# Tuning a minibinder against a bacterial HEPN domain protein

The target is a bacterial HEPN domain-containing protein, or possibly one domain of it: MNNFSKTVEEIILKDSHYKQAAYYFVLAALEYAQKKVEKYHHITGQELLEGIKEYALNEFGPTVYDVFKYWGINSSEDFGNIVFNMVDCGLMGKTEEDSLEDFKGGYDFKKVFVDEYKMKIEG

The starting design is a 93-residue minibinder: LYIKLSAFFSEEETIKMLLSLAKKLKKGFSEDILRELAFKSQDFVMEFGDEEEKKEMEKAIDRLDENQKNMKVKKEFIDFAEKLLEKHLKELQ

A model of the two together, with the target as the first chain:
Amino acid sequence: MNNFSKTVEEIILKDSHYKQAAYYFVLAALEYAQKKVEKYHHITGQELLEGIKEYALNEFGPTVYDVFKYWGINSSEDFGNIVFNMVDCGLMGKTEEDSLEDFKGGYDFKKVFVDEYKMKIEG
Amino acid sequence: LYIKLSAFFSEEETIKMLLSLAKKLKKGFSEDILRELAFKSQDFVMEFGDEEEKKEMEKAIDRLDENQKNMKVKKEFIDFAEKLLEKHLKELQ
């Protein structure tokens, strides 16, 4: 078990809201987002949220909403909590401009992963 | 936001991995590899660099952002990152 996996287990012992898979997902989504942004500077929470949307649809397609619910993720604020759990334990770092506020008011999960998907199929 | 490399690798392992990316770029340019080098070398400097190195890296990344289609600037960044990484490797040995 690498240091990341061991530390995630310790996080979950202190905060059991999110499954271990959610932490690995956010890590992968961050790397995905880094390849997609039109810049070389560190990405923001808002840029991560946009990357999460695209990456999740690529990986899970029509089941994204259900996968996120199983992981304990119901809103973009939950991704903020996951990120900052990792910042607090030293798995991730932030710049001075990063805050939990960046994750409030993100896209609506049901609209994006359920309603808009249904519109594509029916339309 | 960035990943702390020490969660996965020692400082020496990180340096060798990043130098390998720089070597690959010199044999054949790839935008994906350059982006990996740029993001991870920033992460490296945030964890292991001194304040002057952090300022130098920020300037280098600013230059990349301002010149995203300029191959000469990209090659200059690769050389800059390689020299910074080689300095740290030498200090460990």
């Amino acid at each position: 078990m690498n240091n990341f996996s061991k530390t995630v287990e310790e996080i979950i012992l202190k905060d059991s809201h999110y499954k271990q898979a959610a932490y690995y997902f956010v890590l992968a989504a961050l790397e995905y987002a880094q390849k997609k942004v039109e810049k070389y500077h560190h990405i923001t929470g808002q840029e991560l949220l946009e990357g999460i949307k695209e990456y999740a649809l690529n990986e899970f397609g029509p089941t994204v909403y259900d996968v996120f619910k199983y992981w304990g993720i119901n809103s973009s604020e939950d991704f903020g909590n996951i990120v900052f759990n990792m910042v607090d334990c030293g798995l991730m770092g932030k710049t001075e401009e990063d805050s939990l506020e960046d994750f409030k008011g993100g896209y609506d999960f049901k609209k994006v992963f359920v309603d808009e998907y249904k519109m594509k199929i029916e339309g | 936001l960035y990943i702390k490399l020490s969660a996965f690798f020692s400082e020496e392992e990180t340096i060798k991995m990043l130098l390998s990316l720089a070597k690959k770029l010199k044999k054949g340019f790839s935008e994906d590899i350059l982006r990996e080098l740029a993001f991870k070398s920033q992460d490296f400097v945030m964890e292991f660099g001194d304040e002057e190195e952090k300022k130098e890296m920020e300037k280098a990344i600013d230059r990349l952002d301002e010149n995203q289609k300029n191959m000469k600037v990209k090659k200059e960044f690769i050389d800059f990152a390689e020299k910074l990484l080689e300095k740290h490797l030498k200090e460990l040995q």

The site has two parts. The binder's N-terminal tail runs along target G90 to K94, pairing backbone with backbone beside hydrophobic target residues such as L27, L30 and V83. The binder's helices gather around a target loop bearing Y40, H41 and H42.

All structures and effects on binding here are computed rather than measured, so they may be mistaken. Each mutant is built on and compared with the template, the best design so far.

## K4H and L34F

In the tail, K4 lies along target G90 to G93, its backbone bonded to that of L91. L34, in helix 2, rests against target Y40.

The mutant is expected to be a stronger binder and becomes the template. H4 keeps the lysine's contacts and adds a hydrogen bond to the target's G90 backbone. F34 stays on Y40, while binder E58 and K74 gain bonds to target H41 and Y40, respectively. Pairing aromatic rings may help, but neither replacement can be credited alone.

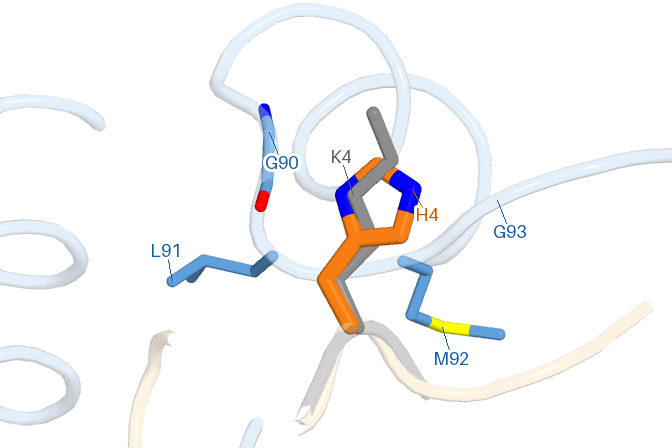
K4H beside target G90 to G93, with the old side chain gray, the new one orange and target residues blue. Each close-up shows one of several predicted models, with close polar atoms joined by dashes; the description keeps to bonds found in a majority of the models.

## F39V and D65H

Binder F39 leans on target Q34 and Y40. D65, in helix 3, touches target K39 and hydrogen-bonds to H41 and the Y40 backbone.

By the score, this pair is far inferior. V39 reaches only Q34, and H65 touches K39 and H41 without the aspartate's bonds. Binder R35 and E58 lose bonds too, suggesting a looser hold on the whole loop.

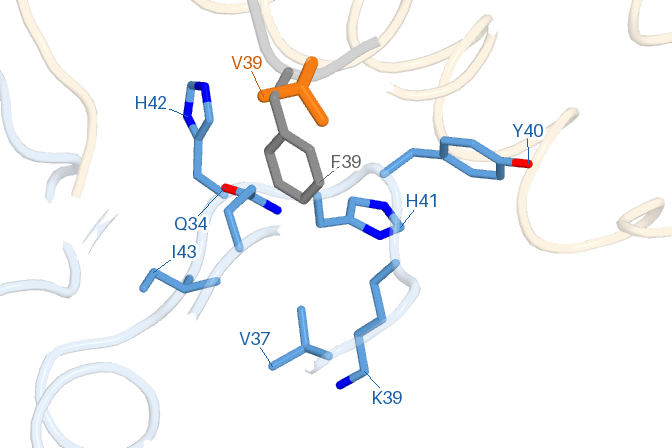
F39V with target Q34, V37 and K39 to I43.

## L1V and I3W

Binder L1 nestles among target V83, K94, D98 and F103, while I3 touches target L27 and L30.

A weaker binder is expected. V1 keeps its backbone bonds but trades V83, K94 and F103 for M92. W3 spreads onto target F4, M86 and M92. The shorter valine may fill its pocket poorly, though the bulky tryptophan could also cost something.

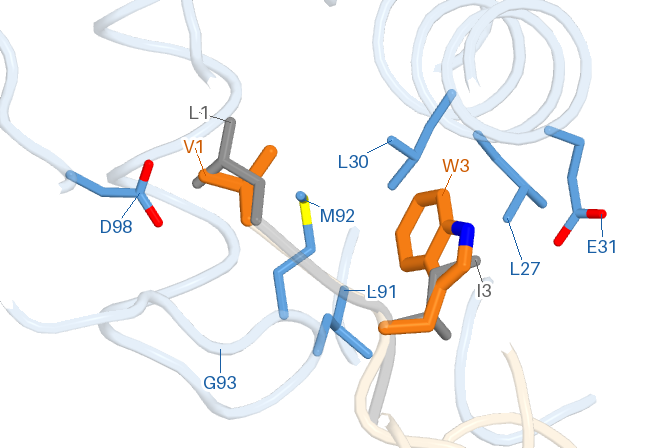
L1V and I3W with target L27, L30, M92 and D98.

## F8R and R35A

Binder F8 covers target F4 and L27. R35 lies against target Y40 and hydrogen-bonds to the backbone of Q34, V37 and K39.

This mutant is inferior by the score. R8 only grazes target E31, and A35 hardly reaches Y40. Both losses plausibly matter: a charged side chain is a poor cover for a hydrophobic patch, and a methyl group cannot donate hydrogen bonds.

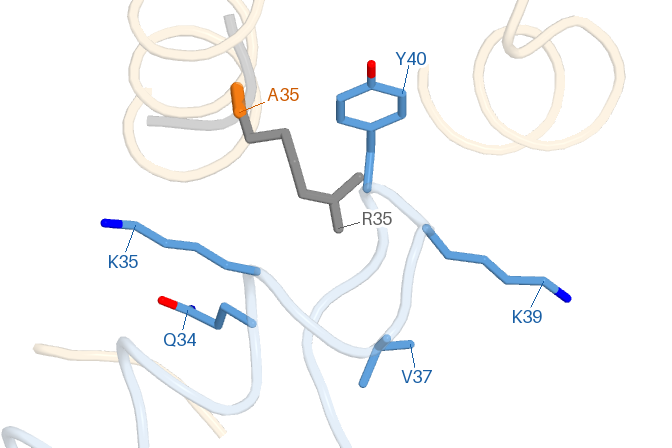
R35A with target Q34, V37, K39 and Y40.

## H4P and D65Y

Binder H4 bonds to the target backbone at G90 and L91, and D65 bonds to target Y40 and H41.

The result is expected to be a much weaker binder. P4 still touches target L91 and M92, and Y65 touches K39 and H41, but the hydrogen bonds at both positions disappear. Proline has no backbone NH to donate, which probably disrupts the tail's pairing, while tyrosine lacks aspartate's compact carboxylate.

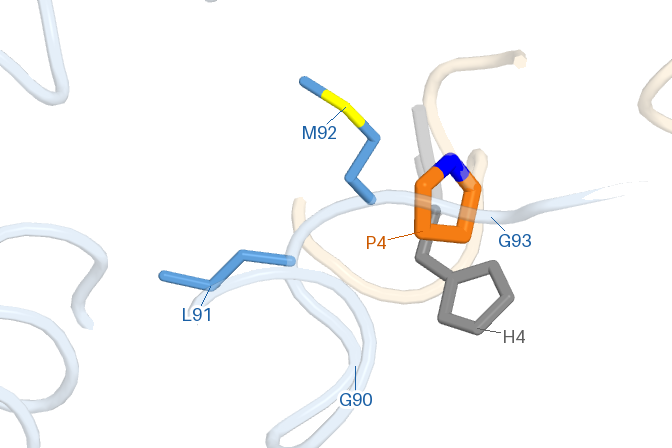
H4P alongside target G90 to G93.

## I3W and Q42L

Binder I3 sits on target L27 and L30. Q42, in helix 2, touches target H42 and bonds to the Y40 backbone.

The combination is far inferior by the score. W3 adds target F4, M86, L91 and M92, while L42 keeps H42 but loses the bond. That missing bond may be the problem, although tryptophan's wider reach accompanies a setback in both mutants that carry it.

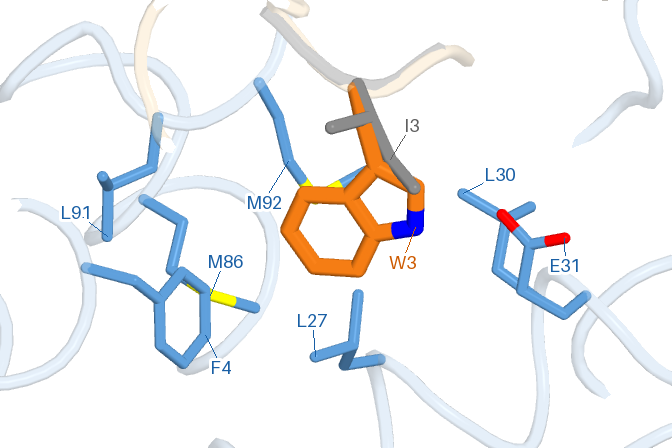
I3W among target F4, L27, L30, M86, L91 and M92.

## I61M and D62L

In helix 3, I61 contacts target Y40 and H41, and D62 hydrogen-bonds to H41.

This design is expected to be a weaker binder. M61 keeps both neighbors, and L62 touches H41 without bonding to it. The histidine probably prefers a polar partner here, and methionine's flexibility may add a penalty.

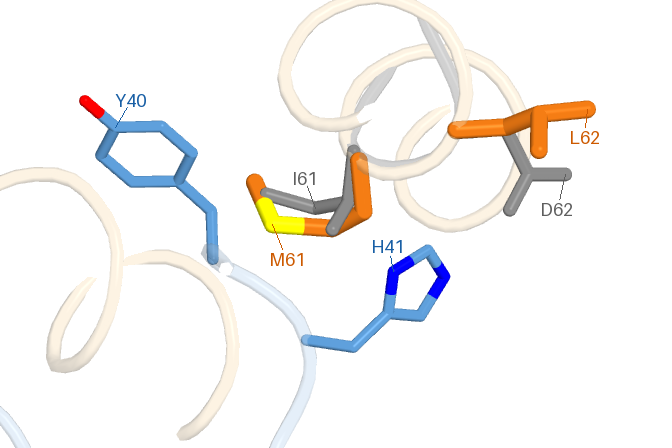
I61M and D62L next to target Y40 and H41.

## L1A and Q42K

Binder L1 fills the pocket by target V83 and F103, with backbone bonds to I43 and D98. Q42 bonds to the target's Y40 backbone.

The score marks this mutant as far inferior. A1 retains only the D98 bond, and K42 touches target H42 without bonding to Y40. An emptied pocket and a looser loop likely compound each other.

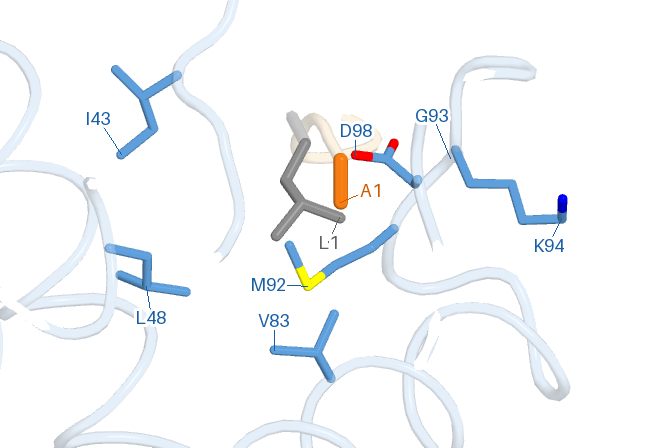
L1A with target I43, V83, K94 and D98.

## L1M and A7L

Binder L1 occupies its pocket, whereas A7 only brushes target N3, F4 and L91.

The expectation is a weaker binder. Yet M1 gains target T44, L48 and M92 while losing K94, and L7 settles against target L91. The contacts do not explain the decline.

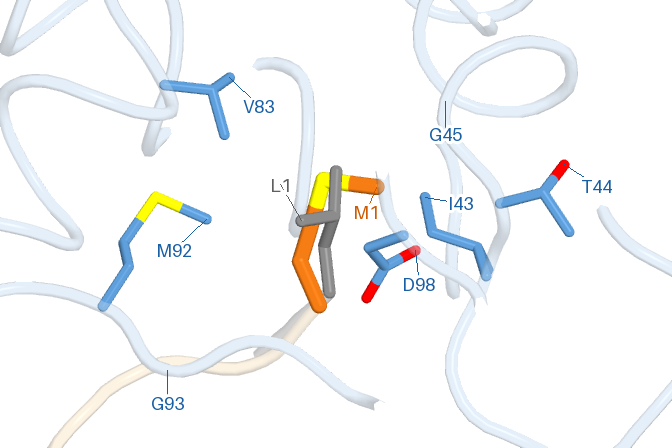
L1M with target I43, T44, V83, M92 and D98.

## F34I and D62H

Binder F34 rests on target Y40, and D62 bonds to the neighboring H41.

Compared with the template, this mutant is inferior by the score. I34 scarcely meets Y40, H62 has no lasting contact, and binder E58 also loses its H41 bond. Both target rings seem less well supported.

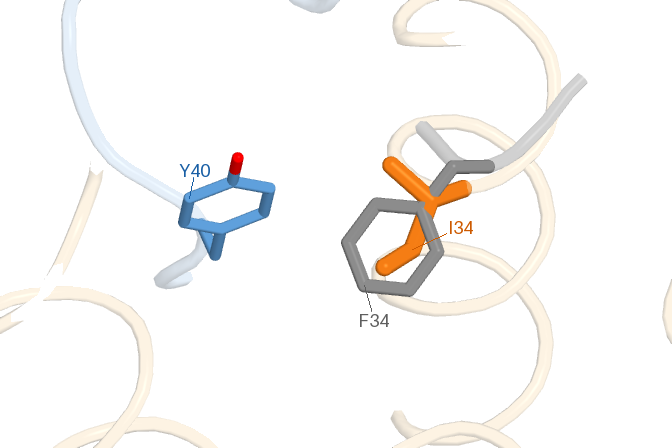
F34I beside target Y40.

## H4K and Q68P

Binder H4, which bonds to the target's G90 backbone, reverts to lysine. Q68, in a loop after helix 3, bonds to the target's E38 backbone.

The score is essentially unchanged, and the template stays. Both bonds go, but K4 preserves the backbone pairing with target L91, and P68 skims target Y40. Unless opposing effects cancel, the lost bonds appear dispensable, hinting that L34F mattered more in the first mutant.

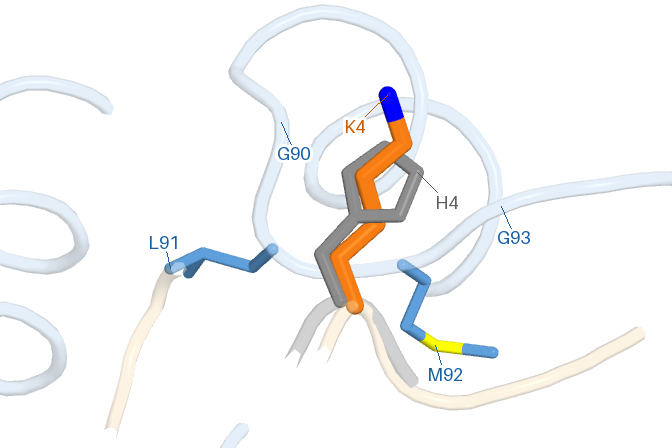
H4K along target G90 to G93.

## F34M and L64W

Binder F34 and L64 both touch target Y40, from helices 2 and 3.

The pair is expected to give a weaker binder. M34 makes no stable contact, and W64 only brushes target E38 and K39. Binder E31 loses its Y40 bond, and R35 its bonds to target Q34 and K39. Reshaping the tyrosine's surroundings may shift how the helices meet the loop.

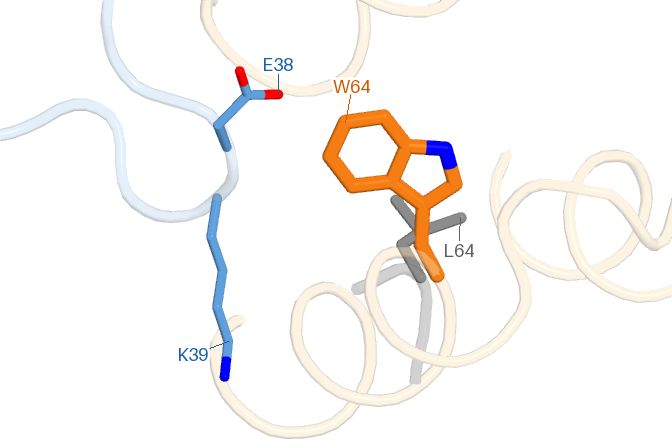
L64W near target E38 and K39, with the old binder laid onto the new pose.

## Y2Q and E31T

Binder Y2 contacts target H42, G93 and K94, pairing with the G93 backbone. Binder E31 hydrogen-bonds to target Y40.

By the score, the mutant is inferior. Q2 keeps the pairing and bonds to H42, but no longer lies against G93 and K94. T31 loses touch with Y40, and the tail's bonds to target D98 and G90 vanish. Tyrosine's broad face and glutamate's reach may both be useful.

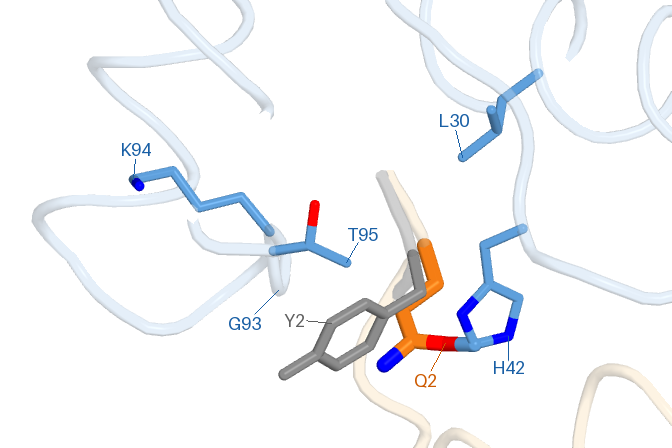
Y2Q with target H42, G93 and K94.

## L1N and K74V

Binder L1 sits against hydrophobic target V83 and F103. K74 reaches from helix 4 to bond with target Y40.

A much weaker binder is expected. N1 retains the backbone bonds but touches neither hydrophobic residue, and V74 has no persistent contact. Asparagine is close to leucine in size, so its polarity is a likely liability, alongside the lost Y40 bond.

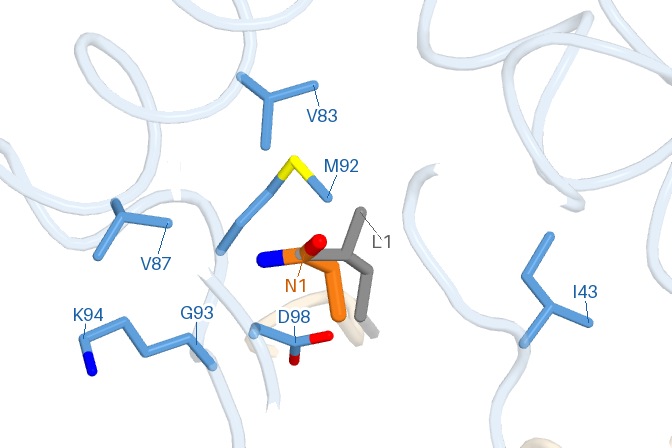
L1N among target I43, V83, M92, K94 and D98.

## E11K and E53D

Neither binder E11, in helix 1, nor E53, in helix 3, is in regular contact with the target.

This mutant is superior by the score, and both replacements are carried forward. K11 and D53 also stay off the target, so contacts offer no explanation. A change in overall charge or in the binder's own stability is possible.

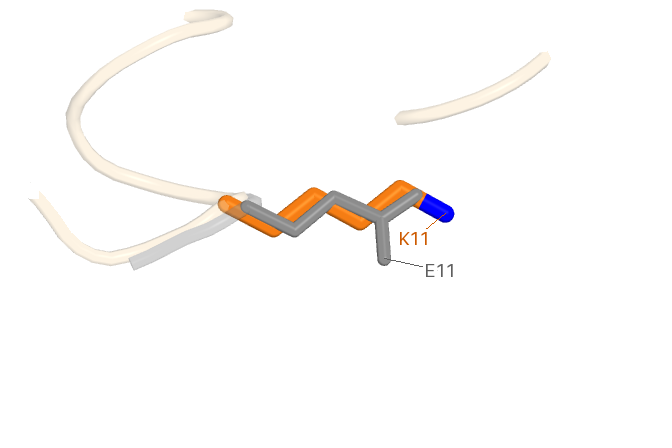
E11K, with no target residue close enough to be drawn.

## L5P and D43S

L5, in the tail, has no consistent target partner. D43, in helix 2, hydrogen-bonds to target H42.

The design is expected to be a stronger binder and takes over as the template. P5 stays off the target and S43 only grazes H42, but the tail gains contacts: binder I3 meets target M92, A7 meets L91, and the S6 backbone bonds to N3. Proline may hold the tail in a suitable shape, though the serine could contribute too.

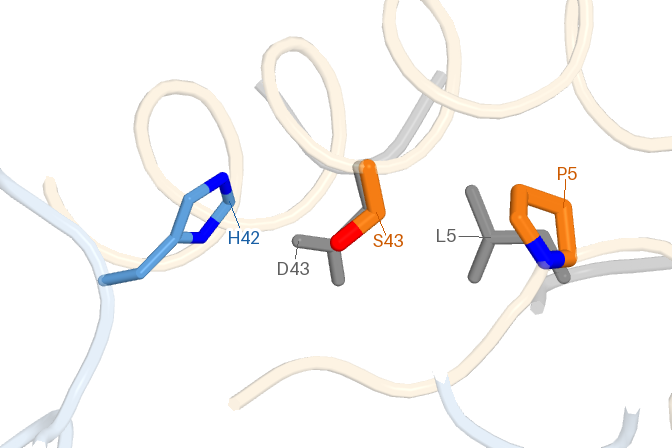
D43S and L5P, with target H42.

## E31I and S43Y

Binder E31 bonds to target Y40, while S43 lies at the edge of contact with target H42.

The outcome is inferior by the score. Y43 finds a bond to target Q34, but I31 hardly touches Y40, and the tail sheds contacts with target K94, H42 and M92. The new bond apparently cannot offset these losses.

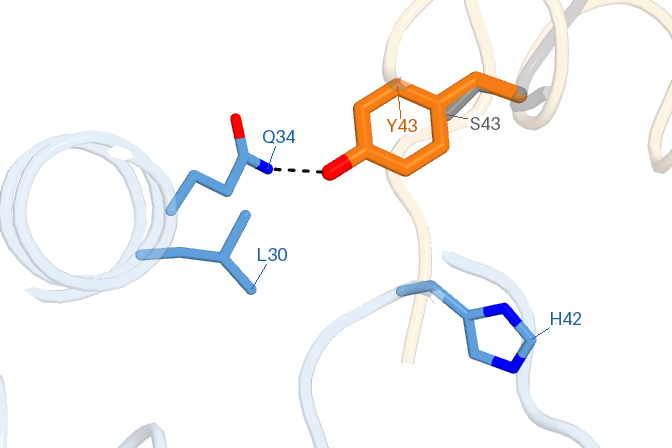
S43Y with target L30, Q34 and H42.

## R35H and Q42R

Binder R35 bonds to the target backbone at Q34, V37 and K39, and Q42 does so at Y40.

This mutant is expected to be a weaker binder. Of the arginine's bonds, H35 keeps only that to Q34. R42 retains the Y40 bond and adds one to target H42, but binder D62 and K74 lose theirs to H41 and Y40. Histidine is probably too short to span the loop as arginine does.

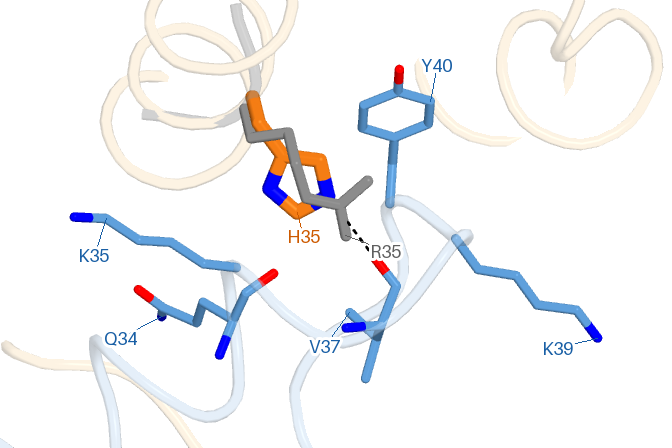
R35H with target Q34, V37, K39 and Y40.

## The final design and what the target wants

The best design carries K4H, L5P, E11K, L34F, D43S and E53D. It has a confidently predicted interface and is expected to be a much stronger binder than the starting design.

Its sequence is: LYIHPSAFFSKEETIKMLLSLAKKLKKGFSEDIFRELAFKSQSFVMEFGDEEDKKEMEKAIDRLDENQKNMKVKKEFIDFAEKLLEKHLKELQ

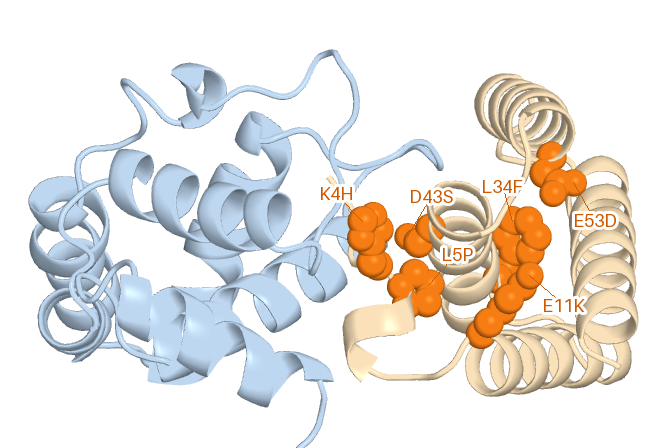
The final complex, with the target pale blue, the binder pale orange and side chains that differ from the start as orange spheres.

Because replacements come in pairs, preferences at single positions are inferences. In the tail, the predictions favor leucine at position 1 for the pocket by target V83 and F103, aromatic residues at 2 and 8, and a moderately sized hydrophobic residue at 3. Histidine or lysine at 4 preserves backbone pairing with target L91. Proline appears welcome at 5, but not at 4.

On the helices, the predictions favor enclosing target Y40 and H41 with aromatic residues at binder positions 34 and 39 and branched aliphatic ones at 61 and 64. Hydrogen bonds complete the hold: binder R35 and Q42 to the loop's backbone, E31 and K74 to Y40, and acidic E58, D62 and D65 to H41. The bonds from positions 43 and 68 seem optional.

The predictions argue against a small or polar residue at position 1, against stripping the polar partners from Y40 and H41, and against adding bulk merely to touch more of the target.